Nanobody substitutions against a bacterial CBS domain-containing protein

The target is a bacterial CBS domain-containing protein: MLKAKDLMTKDVITISPDATLADAIEILITKKISGMPVIDADKKMIGIISEKDILNFAFSGNLHNTKVKEAMTKNVTSFPPDADIDSITLAIGQHQFRRVPIVEDGKVLGIISRRDIIRVALQLGKK

The starting binder is a nanobody, numbered sequentially along its chain: DVQLQASGGGSVQAGGSLRLSCVASQNISRFVLLGWYRQVPGSQRERVALIIDTVGSYAGSVEGRFTISRDNAKNSIYLQMNNLKPEDSAVYYCRALGSGDYWGQGTQVTVSS

The two are predicted to dock like this:
């Protein structure tokens, strides 16, 4: 059975909570990702910042003066590296997550996206 | 903990060129966003140039004149500044942003007319 650690993207793009929303937008657009973990000085994940989070501030704040920690999602659903892919797939479908972090001891080890799951399914269906 | 040391500033006449260097104490490939910013006393620090992977982004006032680059092997970030103008005079700061947010100590650029 595939585990999270077998599928996850290990080179995770992350951002400091003290960066601005403008910094976050530049990264998300250039890297072509919809969200990324927010990592504190102790290398611990404290949230996720996404395009959706930033859009919520587009009408109410200055993107250059608003910090990531002010807009990030703090209660992040994550999975350990030994989690079965079936569990992660179900959670993504039920909660409409685009990606989930793979976390051990508060540190991000990887990310699994909806696209990663679809890519693996396509490869297994190839003949 | 990461330390950034900026250098290469100095005095130059308008139309001249300078190349700023910033050396990191750790591997710069760990940082998603590398950049150069500048500040004139009494003003806010403004973005000059960013690089994410190989993609550079520039303030409109410097586009076509300045080029940001990186050398991961030397843990270095560069800013090539051509056709300098008096309004480019400032203290220039390098930045490395990722899970941490680190700034250099600054290097003074003075452009005389």

All structures and binding effects here are computed, not measured.

1. What's the binding verdict on L50F+S99N, the binder substitutions L50→F + S99→N? Unfavorable: weaker predicted binding. F50 rests against target E26, as leucine does. In CDR3, N99 trades packing against target I39 for a backbone hydrogen bond to target T14, while binder G98 loses its backbone bond to target S16. That loss may contribute to the decline.

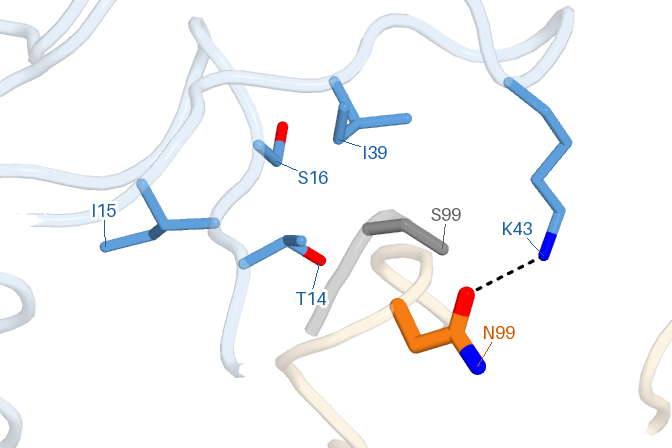
S99→N near target T14, I15, S16, I39 and K43, with the old side chain gray, the new one orange and target residues blue. These views use one predicted model apiece and draw its polar contacts as dashes; the text goes by what most predictions agree on, which may be fewer bonds.

2. Would swapping the current lead for I52→V + G98→I improve binding? No, a large predicted setback, with no reliable bound arrangement. In the lead, binder I52 sits against the target helix at E26, I27, T30 and K31. Valine may cover less of this patch, and a branched side chain replacing G98 may obstruct the backbone bond to target S16.

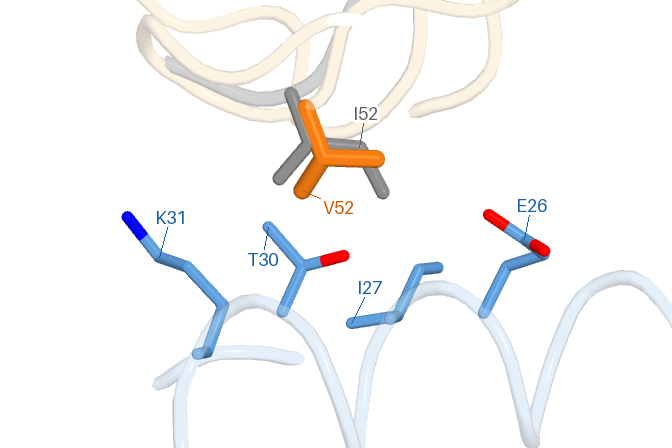
I52→V beside target E26, I27, T30 and K31.

3. Is binding gained or reduced with V55→T + S57→R? Gained, by prediction, and this design becomes the current lead. In CDR2, T55 keeps valine's contact with target T30. Where S57 only grazes target E26, the longer, positive arginine forms a salt bridge with it and a hydrogen bond to target T30. These plausibly help, though neither substitution is tested alone.

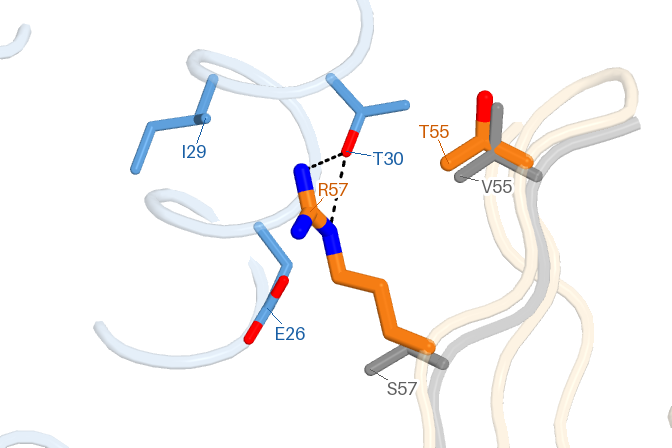
V55→T + S57→R beside target E26, I29 and T30.

4. What's the verdict on R57→G + G100→N? Unfavorable: much weaker predicted binding, and no dependable pose. Glycine removes the side chain that reaches target E26 and T30. Binder G100 only brushes target S16, but replacing it may restrict how CDR3 bends.

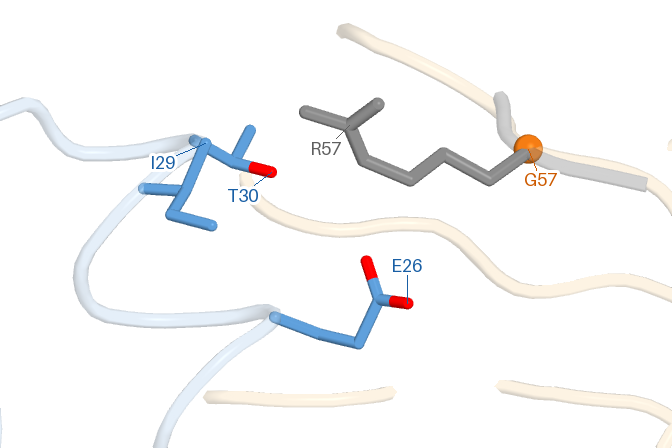
R57→G, overlaid on the earlier pose, with target E26, I29 and T30.

5. Would R95→Y + D101→Y improve on the current lead? No, a large predicted setback that leaves the binder's placement uncertain. Neutral tyrosine cannot reproduce the salt bridge from binder R95 to target D23. The other ring may crowd target S16, D18 and A19, which binder D101 only skims.

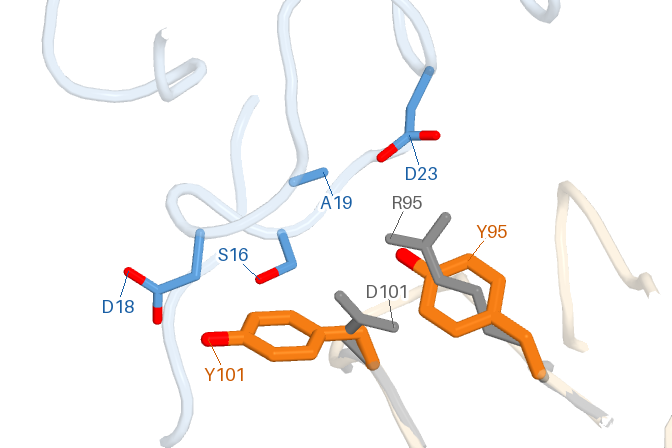
R95→Y + D101→Y, overlaid on the earlier pose, with target S16, D18, A19 and D23.

6. Is binding gained or reduced with S99→V + G100→A? Reduced, in the model. Although more hydrophobic than serine, V99 makes only glancing contact with target I39, and A100 has no steady partner. Binder L33 gains packing against target D23, but binder V32 and D53 lose theirs against target I13 and K31, respectively. The loop change seems to shift the wider fit.

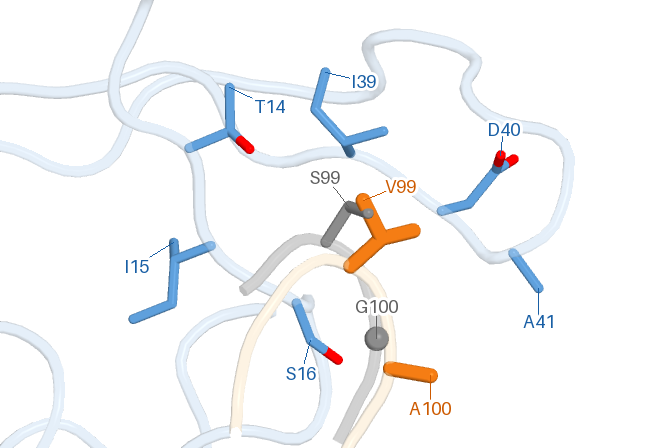
S99→V + G100→A near target T14, I15, S16, I39, D40 and A41.

7. What's the binding verdict on S29→R + D101→N? Favorable: stronger predicted binding, so both substitutions carry forward. Binder position 29 has no lasting target contact before or after, and N101 skims target S16, D18 and A19 just as aspartate does. The contacts don't explain the gain, though removing a negative charge near target D18 may help.

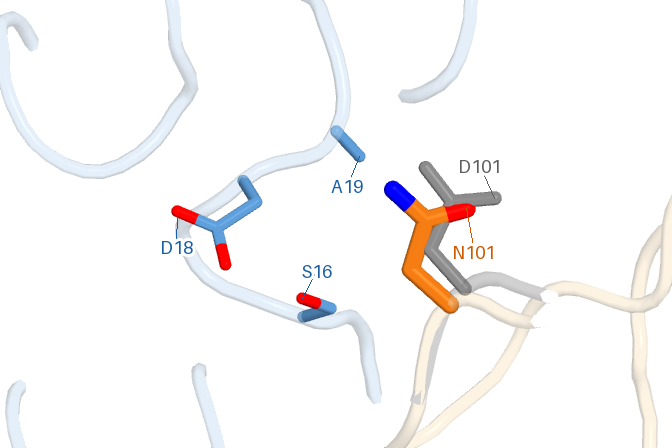
D101→N near target S16, D18 and A19.

8. Would switching to I52→L + D53→Y improve binding? No, a large predicted setback, without a trustworthy pose. Tyrosine removes the charge that pairs binder D53 with target K31. Leucine matches isoleucine's size but branches differently, which may suit the target helix less well.

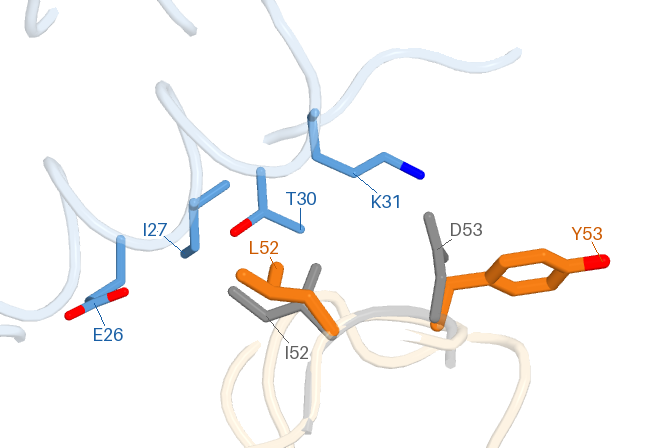
I52→L + D53→Y, overlaid on the earlier pose, with target E26, I27, T30 and K31.

9. Is binding gained or reduced with R95→L + G98→N? Greatly reduced, by prediction, and no convincing complex emerges. Leucine offers target D23 no opposite charge, while asparagine may hinder the binder backbone's close approach to target S16. Either could be responsible.

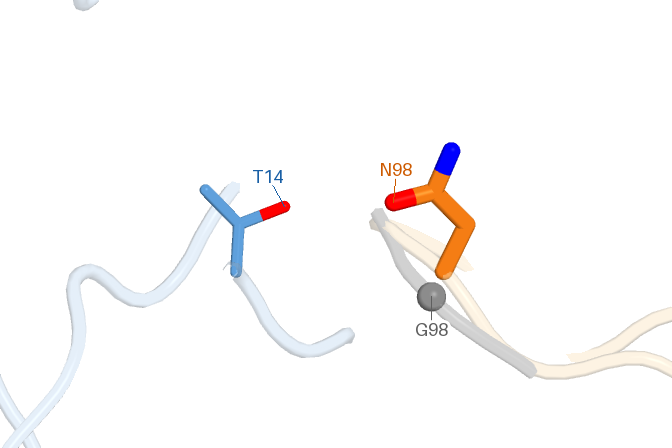
G98→N, overlaid on the earlier pose, with target T14.

10. What's the verdict on R95→I + L97→A? Unfavorable: far weaker computed binding, with the pose unresolved. In the lead, binder R95 pairs with target D23 while binder L97 lies against target A19 and D23. Removing the charge and shortening the leucine probably undermines this patch twice over.

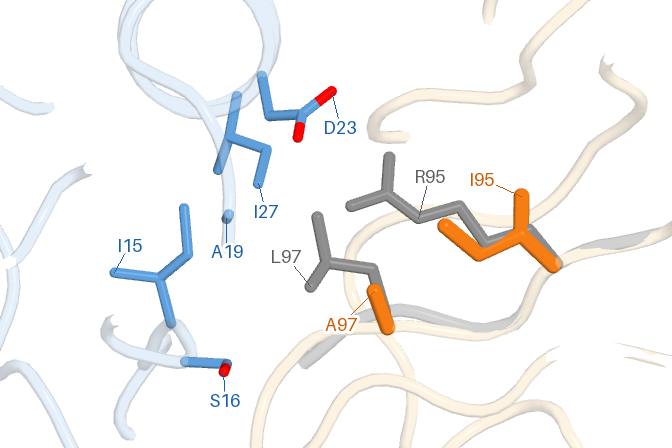
R95→I + L97→A, overlaid on the earlier pose, with target I15, S16, A19, D23 and I27.

11. Would R95→K + N101→H improve on the current lead? No, a large predicted setback. Yet lysine keeps the salt bridge to target D23, and H101 turns a faint contact into a hydrogen bond to the backbone of target D18. Binder Y37 and R47 also gain polar contacts with target D23. These contacts leave the decline unexplained.

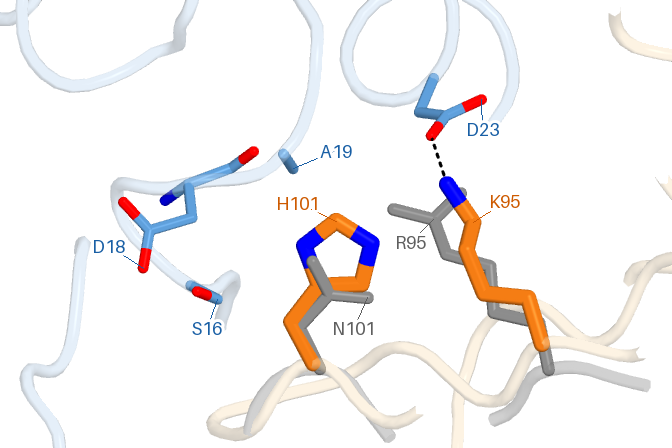
R95→K + N101→H near target S16, D18, A19 and D23.

12. Is binding gained or reduced with I52→E + R95→Y? Sharply reduced in the model, which cannot place the binder reliably. Glutamate replaces a hydrophobic contact with a negative charge near target E26, where repulsion is likely. Tyrosine again forfeits the salt bridge to target D23.

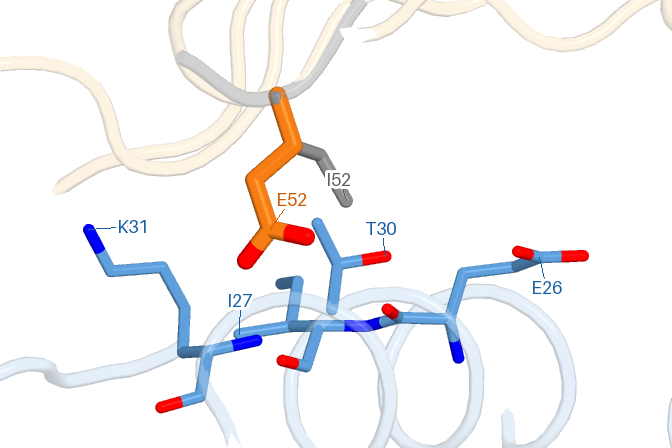
I52→E, overlaid on the earlier pose, with target E26, I27, T30 and K31.

13. What's the binding verdict on I52→L + G100→N? Unfavorable: much weaker predicted binding. L52 still meets target I27 and T30 but loses isoleucine's packing against E26 and K31, suggesting that shape matters as well as hydrophobicity. N100 only brushes target S16 and A41, and giving up glycine may carry its own cost.

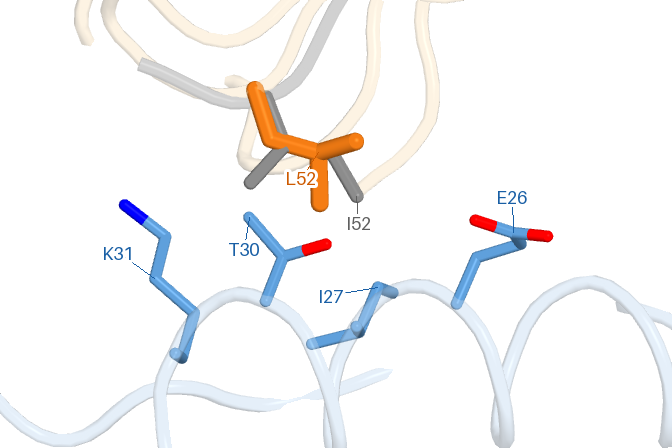
I52→L beside target E26, I27, T30 and K31.

14. Would swapping the current lead for G98→N + N101→G help? No, a large predicted setback, with no credible bound arrangement. Binder N101 has only light contacts to lose, whereas binder G98 bonds to the backbone of target S16. Every design replacing this glycine fares badly, though always alongside a second substitution.

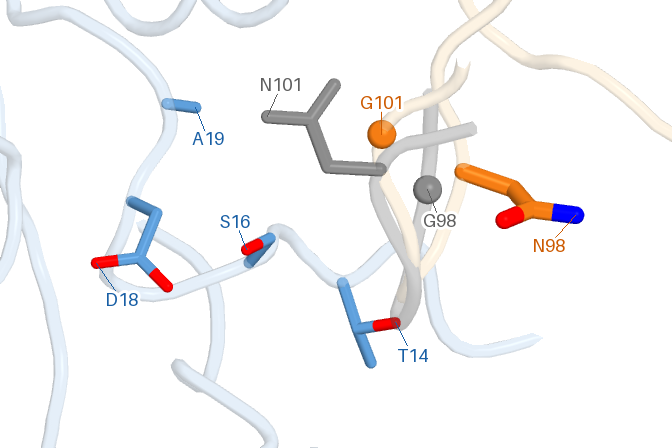
G98→N + N101→G near target T14, S16, D18 and A19.

15. Is binding gained or reduced with S99→N + N101→D? Greatly reduced, by prediction. N99 exchanges packing against target I39 for hydrogen bonds to target T14 and K43, and, as in design 1, binder G98 loses its bond to target S16. D101 keeps the same faint contacts but restores a negative charge near target D18, which may add to the cost.

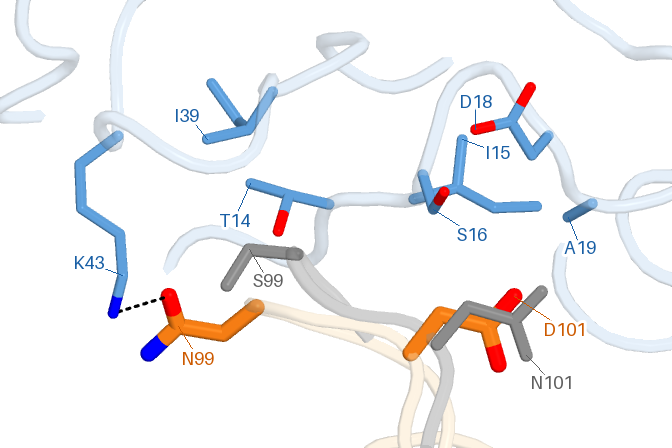
S99→N + N101→D near target T14, I15, S16, D18, A19, I39 and K43.

16. What's the verdict on L50→Y + I52→V? Unfavorable: far weaker modelled binding. Y50 adds a hydrogen bond to target E26, but the smaller V52 loses contact with target E26 and K31. Binder R47 moves its salt bridge from target E26 to D23, and binder T55 leaves target T30. One new bond apparently cannot offset a looser fit along the helix.

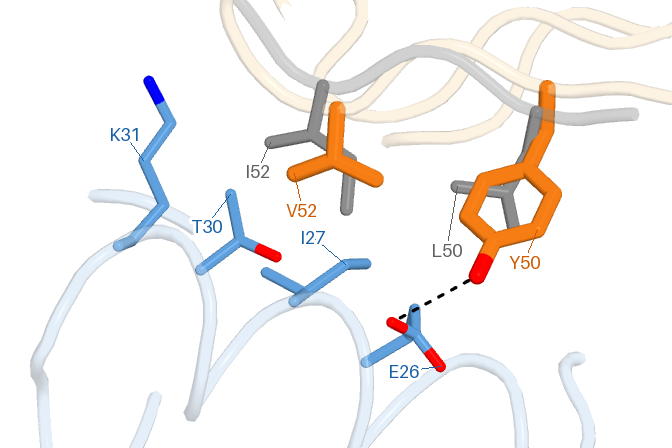
L50→Y + I52→V beside target E26, I27, T30 and K31.

17. Would L50→I + S99→D improve on the current lead? Yes, a predicted improvement, and both substitutions are kept. I50 preserves the contact with target E26. D99 still rests against target I39 and adds packing and a salt bridge with target K43, while binder G98 keeps its backbone bond. The new charge pair is a plausible cause, although I50 may contribute.

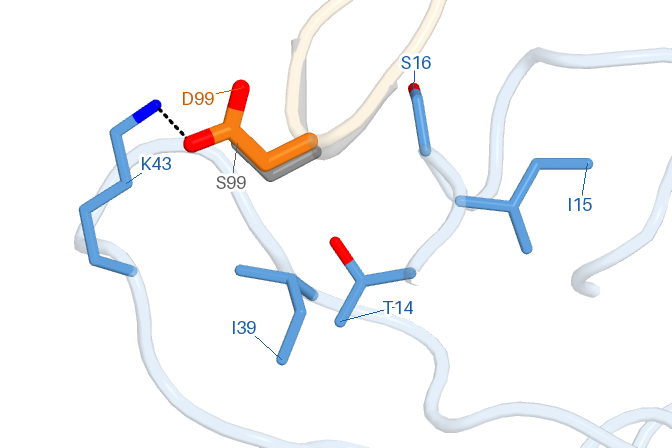
S99→D near target T14, I15, S16, I39 and K43.

Design 17 is the best overall and is predicted to bind far better than the start. It carries S29→R + L50→I + V55→T + S57→R + S99→D + D101→N: DVQLQASGGGSVQAGGSLRLSCVASQNIRRFVLLGWYRQVPGSQRERVAIIIDTTGRYAGSVEGRFTISRDNAKNSIYLQMNNLKPEDSAVYYCRALGDGNYWGQGTQVTVSS

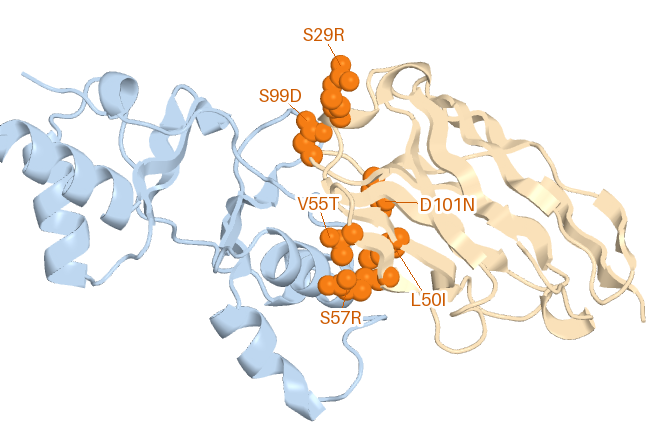
The whole final complex, with the target pale blue, the binder pale orange and side chains that differ from the start as orange spheres.

What does this target want from a binder? The predictions favor close hydrophobic packing on its helix, surrounded by complementary charges. Binder I52 spans target E26, I27, T30 and K31, supported by binder V32, L33, I50 and T55, while binder L97 covers target A19 and D23. Binder R47 and R57 pair with target E26, and binder R95 with target D23. The binder's acidic D53 and D99 meet target K31 and K43, respectively, and its G98 bonds to the backbone of target S16. The best design also has a neutral asparagine at 101, near target D18.

The predictions disfavor designs that replace binder I52, R95, G98 or G100, even with similar residues, or that put asparagine at 99 or an aromatic ring at 50 or 101. Because the substitutions all come in pairs, each preference is an inference, but added hydrogen bonds repeatedly fail to pay off when existing contacts are lost.